# A minibinder against the hydrophobic helix and adjoining domain of an X8 protein

A phenylalanine in a strongly hydrophobic helix is the landmark of this site on an X8 domain-containing protein from asterids. An 85-residue, four-helix minibinder wraps around that helix, while the binder's first helix also reaches the strands and loops of the adjoining domain.

Target sequence: MATVTPPRFLTSLFIFFFIISGGILRHAKGQAPGQAAWCVAKPSTSDKELQNNINYACTYVDCKIIRPGGACYEPQKLVNKASVVMNLYYQANGRHYWNCDFRASAIIAVTDPSYGDCKYEFKK

Starting binder: DNEEEFMRLFLQILREMEKYIVMVARGDSESELEAQAEYIKDLFLRMANSIGKEKFKAMLRALAEKRKNDKEIYDAIMELIELLN

Here is the predicted structure of the unmutated complex.
């Protein structure tokens, strides 16, 4: 598996800061109204989970953007493909926190993940 | 003052950790991810030093004792203590 696994110390930092912040990395219960948010895969999500998330999301949203010729096809990494369509699903369903769960394989980000011509969807 | 610097670094680390997540999610290269992880490590070391490394380790040991029945959390705290050695 060529999935990038976070260094052990960074995993430990995520756990530590999760404890200190009361189980929240800034936005679970206190997300500000109108604050931009995107749904992306957790760094440790397995390829099997990523594929399952793609399959699930693509039954509800148009996934042409991650296919050949689509703006988000490159860099052809499974984690990017999954994140793009998981976010499409999240945005299509009102950006409620429960629409970014994907069996605990997702996290809400407040930093726009868009790159190059690949624009991660954001619906006001 | 050392408490203000600690809090500033704490918040900065949170932002840089979210950036790491975003970098993974958009498929950034392994070398870019490694550079970001090393930067976060440096910030953590600076945060510990801002209040005194031994004081911070003592705080971590107290937290680890409180969470000793949660193996994942305990192990994570012990890893951070080891990093400060």
């Amino acid at each position: 598996m060529a999935t990038v696994t976070p260094p052990r110390f960074l995993t430990s930092l995520f756990i530590f800061f999760f404890i200190i912040s009361g189980g929240i990395l800034r936005h679970a219960k206190g997300q500000a109204p109108g604050q931009a948010a995107w749904c992306v895969a957790k760094p440790s999500t397995s390829d099997k989970e990523l594929q399952n998330n793609i399959n699930y999301a693509c039954t509800y949203v148009d996934c042409k953007i991650i296919r050949p010729g689509g703006a988000c096809y490159e860099p052809q990494k499974l984690v990017n493909k999954a994140s793009v369509v998981m976010n499409l699903y999240y945005q299509a369903n009102g950006r409620h926190y429960w629409n970014c769960d994907f069996r605990a394989s997702a996290i809400i980000a407040v930093t726009d993940p868009s790159y190059g011509d690949c624009k991660y969807e954001f619906k006001k | 003052d050392n408490e203000e610097e600690f809090m500033r670094l704490f918040l900065q680390i949170l932002r840089e950790m979210e950036k790491y997540i975003v970098m993974v999610a958009r498929g950034d290269s392994e070398s870019e991810l490694e550079a970001q992880a090393e930067y976060i490590k440096d910030l953590f070391l600076r945060m510990a030093n801002s209040i005194g490394k031994e004081k911070f380790k003592a705080m971590l040991r107290a937290l680890a004792e409180k969470r000793k029945n949660d193996k994942e959390i305990y192990d994570a705290i012990m890893e951070l203590i080891e990093l400060l050695n």

Nothing here is measured in a laboratory: all structures and effects come from computation. Each step is compared with the parent sequence, the best design up to that point.

## Helix 1 and the target surfaces around Thr111 and Phe17

Step 1 combines E18M and V24I, and computed binding goes down sharply. In the parent, binder Glu18 hydrogen-bonds to target Thr111 and the Val110 backbone, while binder Val24 rests on target Pro43. Methionine cannot make equivalent bonds, a plausible cause, but the variant has no reliable modelled placement and neither mutation is isolated.

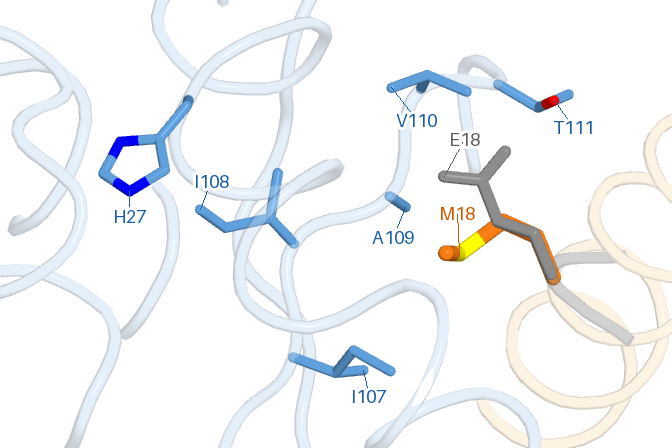
E18M near target Ala109, Val110 and Thr111, with the old side chain gray, the new one orange and target residues blue. Here and below, any dashes link polar atoms that lie close in one sampled model; the discussion ignores those that don't recur across predictions.

Step 2, M17F, leaves computed binding essentially unchanged. Binder Met17 lies against target Leu13, Phe14 and Phe17. Phenylalanine keeps these partners and adds Leu10, although contacts elsewhere lapse. Either hydrophobic side chain seems to suit this patch, and methionine stays.

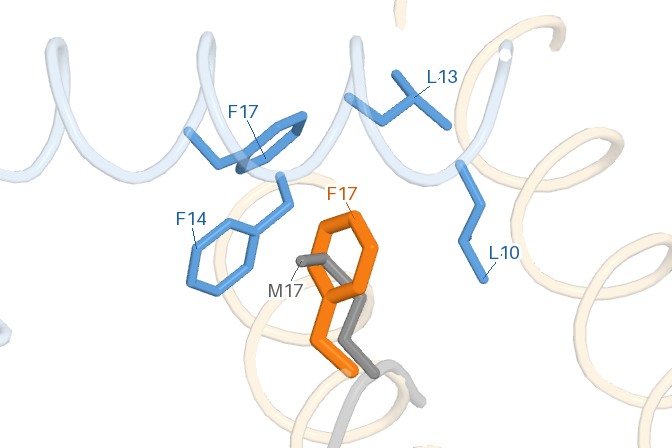
M17F among target Leu10, Leu13, Phe14 and Phe17.

In step 3, E18D and I73Y together have a positive predicted effect. The shorter Asp18 keeps glutamate's hydrogen bonds and adds one to the target's Thr111 backbone. On binder helix 4, Tyr73 extends isoleucine's contact with target Ile19 to Ile15 and Phe18. A better-placed carboxylate, wider hydrophobic coverage or both could be responsible. Both mutations enter the parent sequence.

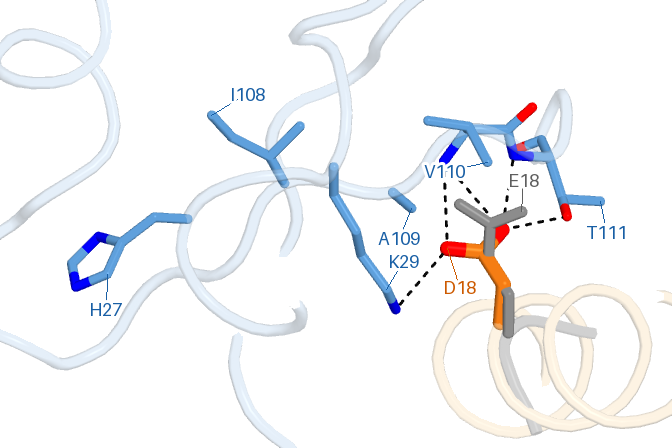
E18D beside target Ala109, Val110 and Thr111.

Step 4 introduces I13L and I77R, and computed binding falls. Binder residue 13 touches target Phe17 either way, whereas residue 77 switches from target Ile19 to Phe16. A charge against this nonpolar surface may be costly, though the leucine could also contribute.

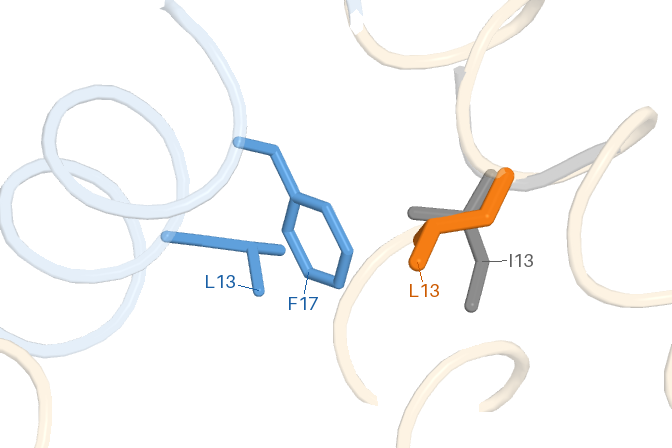
I13L next to target Leu13 and Phe17.

With L14K and L33V in step 5, computed binding goes up. Binder Lys14 lies on target Phe17 as leucine does, presumably through its hydrocarbon stem, while Val33 on helix 2 only grazes target Val4, which leucine contacts more fully. The contacts do not explain the gain. Both mutations are carried forward.

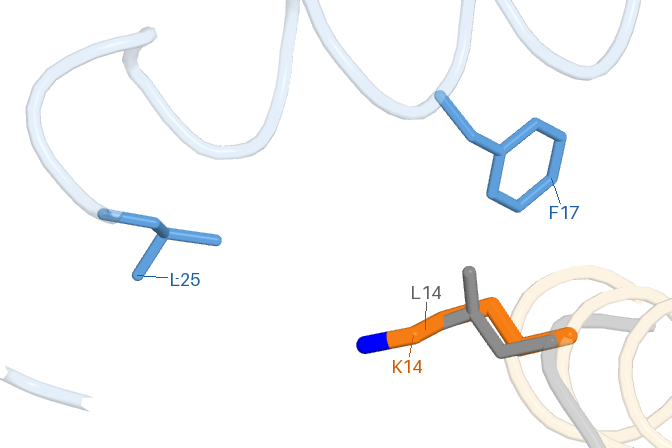
L14K with target Phe17 and Leu25.

## The target's N-terminus and the Pro113 loop

Step 6 makes V33Y, and the predicted effect is positive. The larger tyrosine restores packing against target Val4, probably by spanning a gap that valine leaves. As the only mutation, it can be credited with the gain, and it joins the parent sequence.

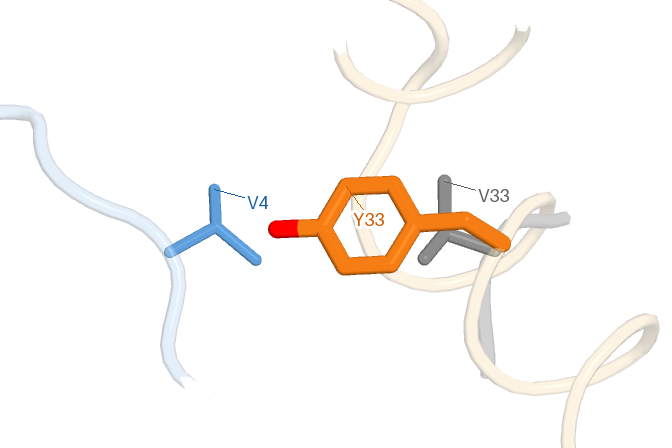
V33Y beside target Val4.

Step 7 pairs R26Y with K41M, with a strongly negative predicted effect. In the parent, binder Arg26 hydrogen-bonds to the backbone of target Pro113 and Ser114, and binder Lys41 lies against target Phe9. The variant cannot be placed with confidence, so loss of the arginine's bonds is only a suspected cause.

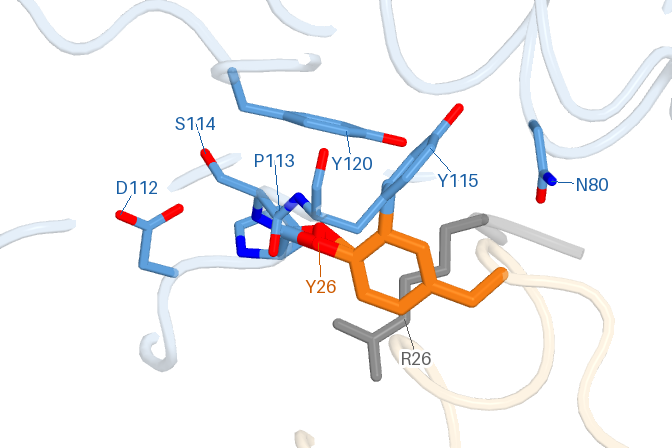
R26Y near target Pro113, Ser114 and Tyr115.

After D18V and V22H in step 8, computed binding drops steeply. Valine cannot reproduce aspartate's hydrogen bonds to target Val110 and Thr111, and histidine puts a larger, polar ring where binder Val22 meets target Thr111 and Pro113. Either could disrupt the fit, but no dependable complex emerges to inspect.

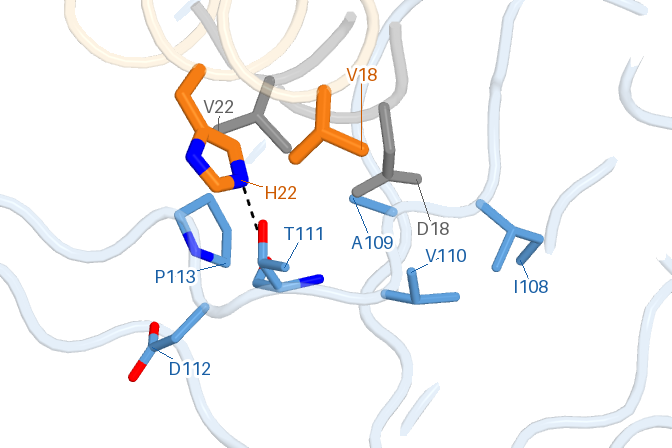
V22H and D18V along target Val110, Thr111 and Pro113.

Step 9 tests R26I alone, and computed binding goes far down. Isoleucine packs against target Pro113, Tyr115 and Tyr120 but gives up arginine's hydrogen bonds to the loop backbone. Nonpolar contact apparently cannot replace a long donor that reaches backbone carbonyls, which also fits step 7.

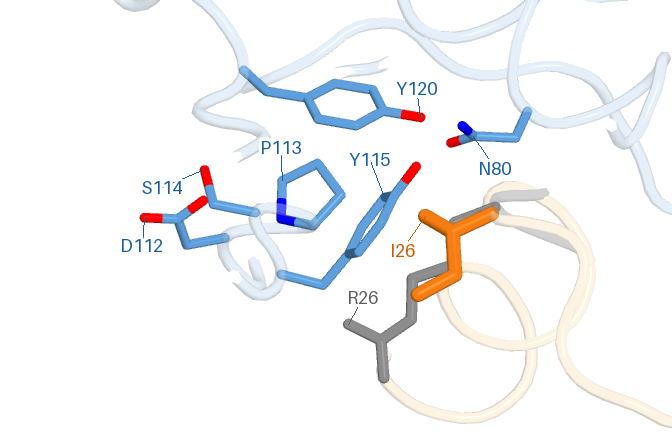
R26I with target Pro113, Ser114, Tyr115 and Tyr120.

## The binder's periphery and the patch around target Val40 and Pro43

The predicted effect of step 10, M59S, is neutral. Neither side chain at this helix 3 position keeps a steady contact with the target, which probably explains the indifference. The parent retains Met59.

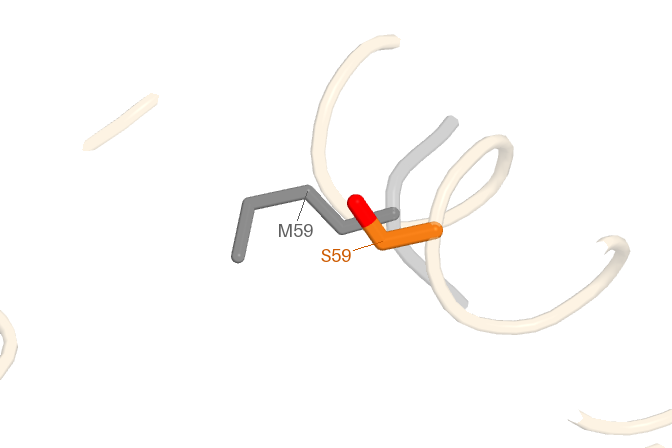
M59S, with no target residue close enough to be drawn.

Step 11 combines I21V and Y33V, lowering computed binding. Binder Ile21 bridges target Phe14 and Pro43, but valine reaches only Phe14. Binder Val33 again hardly reaches target Val4. That reversal of step 6 could account for the decline, so the cost of Val21 remains uncertain.

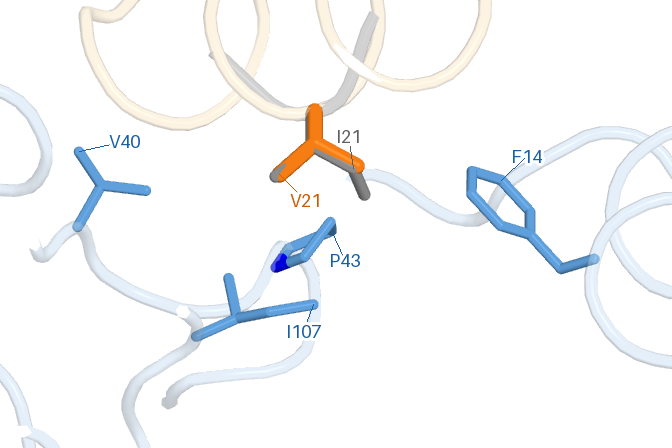
I21V among target Phe14, Val40, Pro43 and Ile107.

With I51V in step 12, computed binding holds about level. This helix 2 position has no persistent target partner before or after, so trimming a carbon seems to matter little. The mutation is not kept.

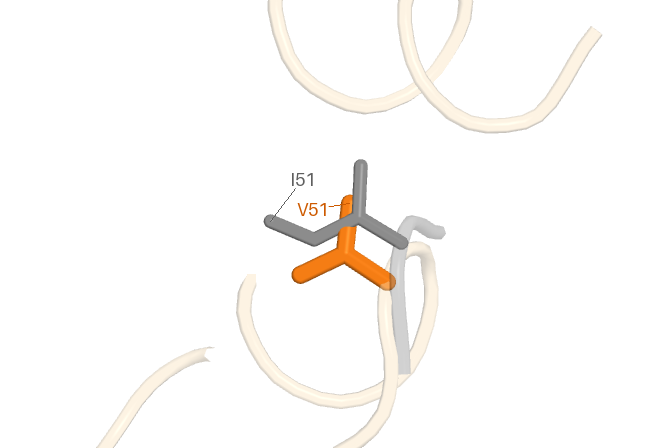
I51V, with no target residue within drawing range.

Step 13 brings A25N and A76S, and the predicted effect is large and negative. In the parent, binder Ala25 sits against target Val40, its backbone hydrogen-bonded to Ser83, and binder Ala76 meets target Ser12 and Ile15. Larger, polar groups may fit poorly at either spot, although the variant yields no trustworthy arrangement to confirm this.

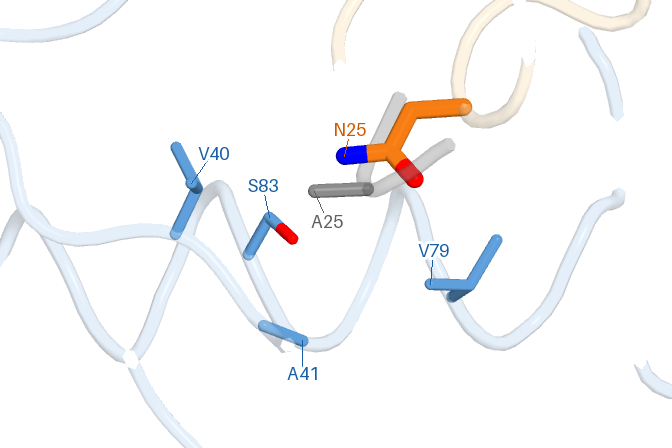
A25N near target Val40, Ala41, Val79 and Ser83.

## The flanks of the target helix and the neighboring loops

In step 14, D18S and A37I send computed binding sharply down. Binder Ser18 still hydrogen-bonds to target Val110 and Thr111, and binder Ile37 touches target Pro7 as alanine does. These contacts leave the drop unexplained; the lost negative charge or the added branched bulk may be responsible.

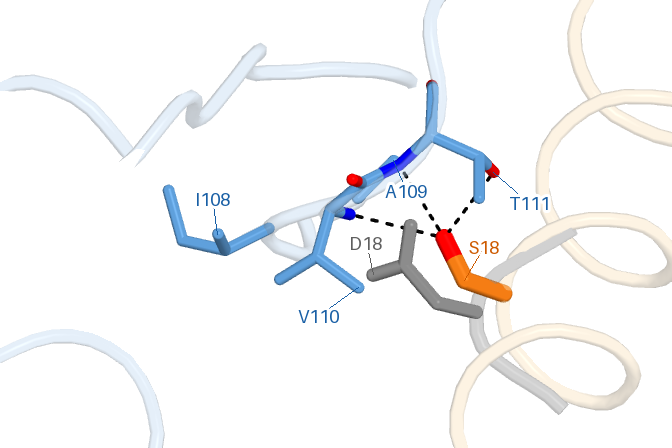
D18S beside target Ile108, Ala109, Val110 and Thr111.

Step 15, L80M, has a strongly negative predicted effect. Leu80 on binder helix 4 nestles among target Ser12, Leu13 and Phe16, and methionine loses the Ser12 contact. So large a penalty for a conservative mutation suggests that leucine's branched shape matters beyond its hydrophobicity.

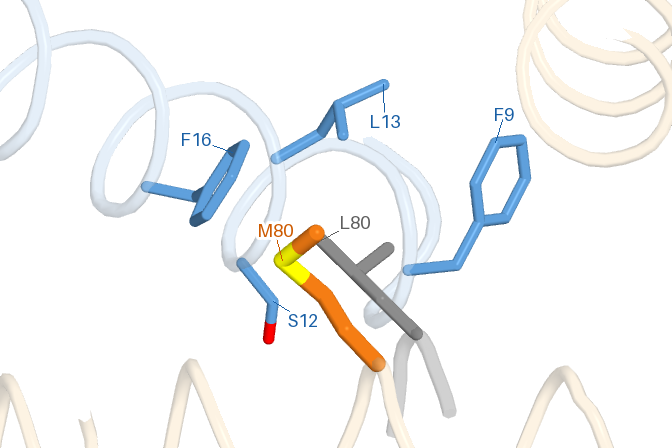
L80M against target Phe9, Ser12, Leu13 and Phe16.

Step 16 makes I21M, and computed binding goes down. Methionine keeps isoleucine's contacts with target Phe14 and Pro43 and adds Ile107, so lost partners are not the explanation. The more rigid isoleucine may simply fit this junction of helix and domain better.

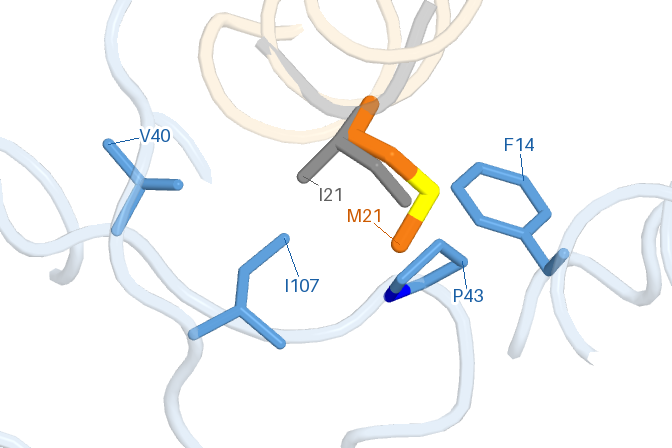
I21M with target Phe14, Val40, Pro43 and Ile107.

For A37L and E79D in step 17, the predicted effect is negative. Binder Leu37 adds target Phe9 to its Pro7 contact, and nearby packing shifts. Binder Asp79 preserves the salt bridge to target Arg8 but trades packing on Ser12 for a hydrogen bond. Either crowding or the shorter acid could be at fault.

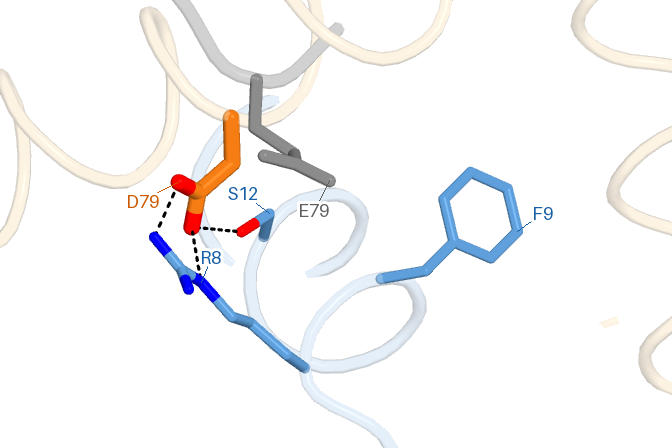
E79D near target Arg8, Phe9 and Ser12.

Step 18 introduces V24Y and L60K, and computed binding falls steeply. Binder Val24 packs against target Val4 and Pro43; tyrosine hydrogen-bonds to their backbones and lies on Pro43 and Val79. On helix 3, lysine replaces leucine against target Phe16. The ring's bulk or a charge on the hydrophobic helix may outweigh the new bonds.

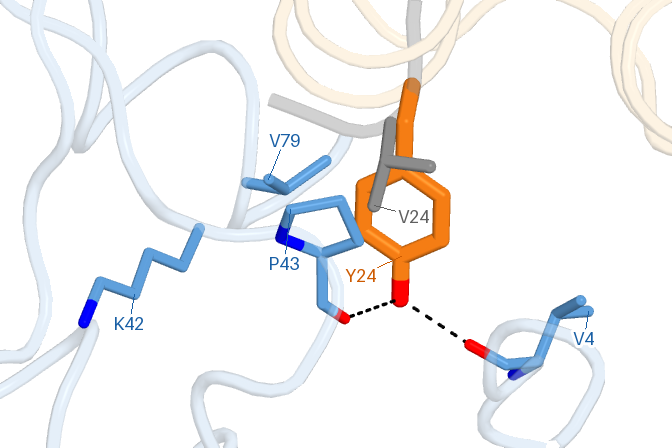
V24Y among target Val4, Lys42, Pro43 and Val79.

Step 19 joins D18S with R26A, and the predicted effect is strongly negative. The binder loses both the carboxylate facing target Val110 and Thr111 and the donor reaching the Pro113 and Ser114 backbone. No reliable placement results, consistent with steps 9 and 14, though the individual contributions cannot be separated.

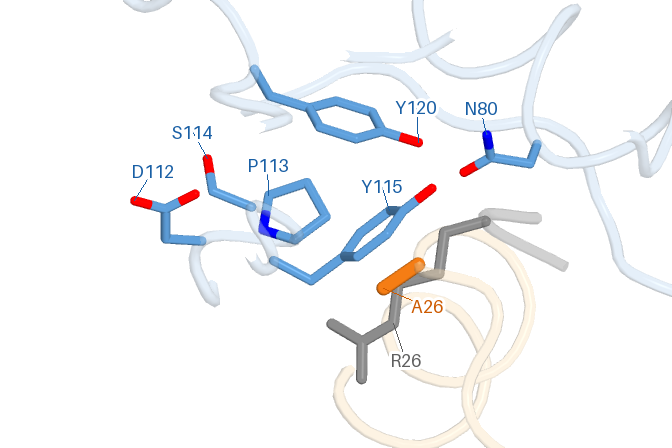
R26A beside target Pro113, Ser114 and Tyr115.

## The interface as a whole

The best design is the one from step 6. It carries L14K, E18D, L33Y and I73Y relative to the start, and its computed binding is far higher, with a confidently modelled interface.

Final binder: DNEEEFMRLFLQIKREMDKYIVMVARGDSESEYEAQAEYIKDLFLRMANSIGKEKFKAMLRALAEKRKNDKEYYDAIMELIELLN

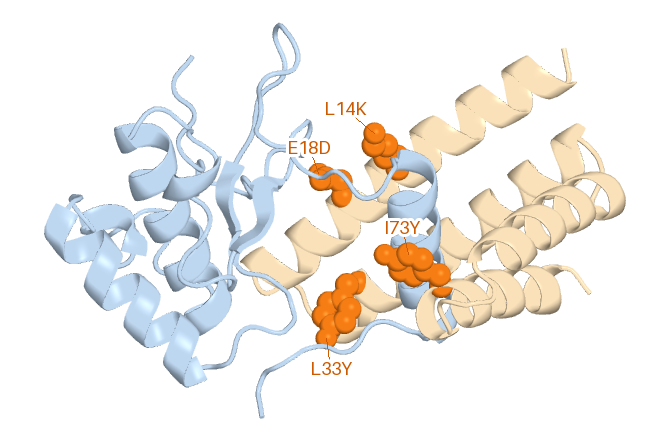
The final complex, with the target pale blue, the binder pale orange and side chains that differ from the start as orange spheres.

The predictions favor a binder that offers hydrogen bonds to the target loop from Val110 to Ser114. Arginine at binder position 26 has the most direct support. Aspartate is favored at 18, although every mutation there comes with another.

Along the target helix, they favor closely fitted hydrophobic side chains: leucine at binder position 80, isoleucine at 21, and methionine or phenylalanine at 17. Tyrosine at 33 is preferred to valine for reaching target Val4, while binder Tyr73 and Lys14 are supported only as members of pairs. Positions 51 and 59, away from the interface, tolerate the mutations tried.

The predictions argue against replacing binder Arg26 with a nonpolar residue and against methionine at 21 or 80. Less certainly, because the evidence comes from paired mutations, they disfavor removing the acid at 18, enlarging the small residues at 22, 24, 25, 37 and 76, and placing positive charge at 60 or 77 against target Phe16.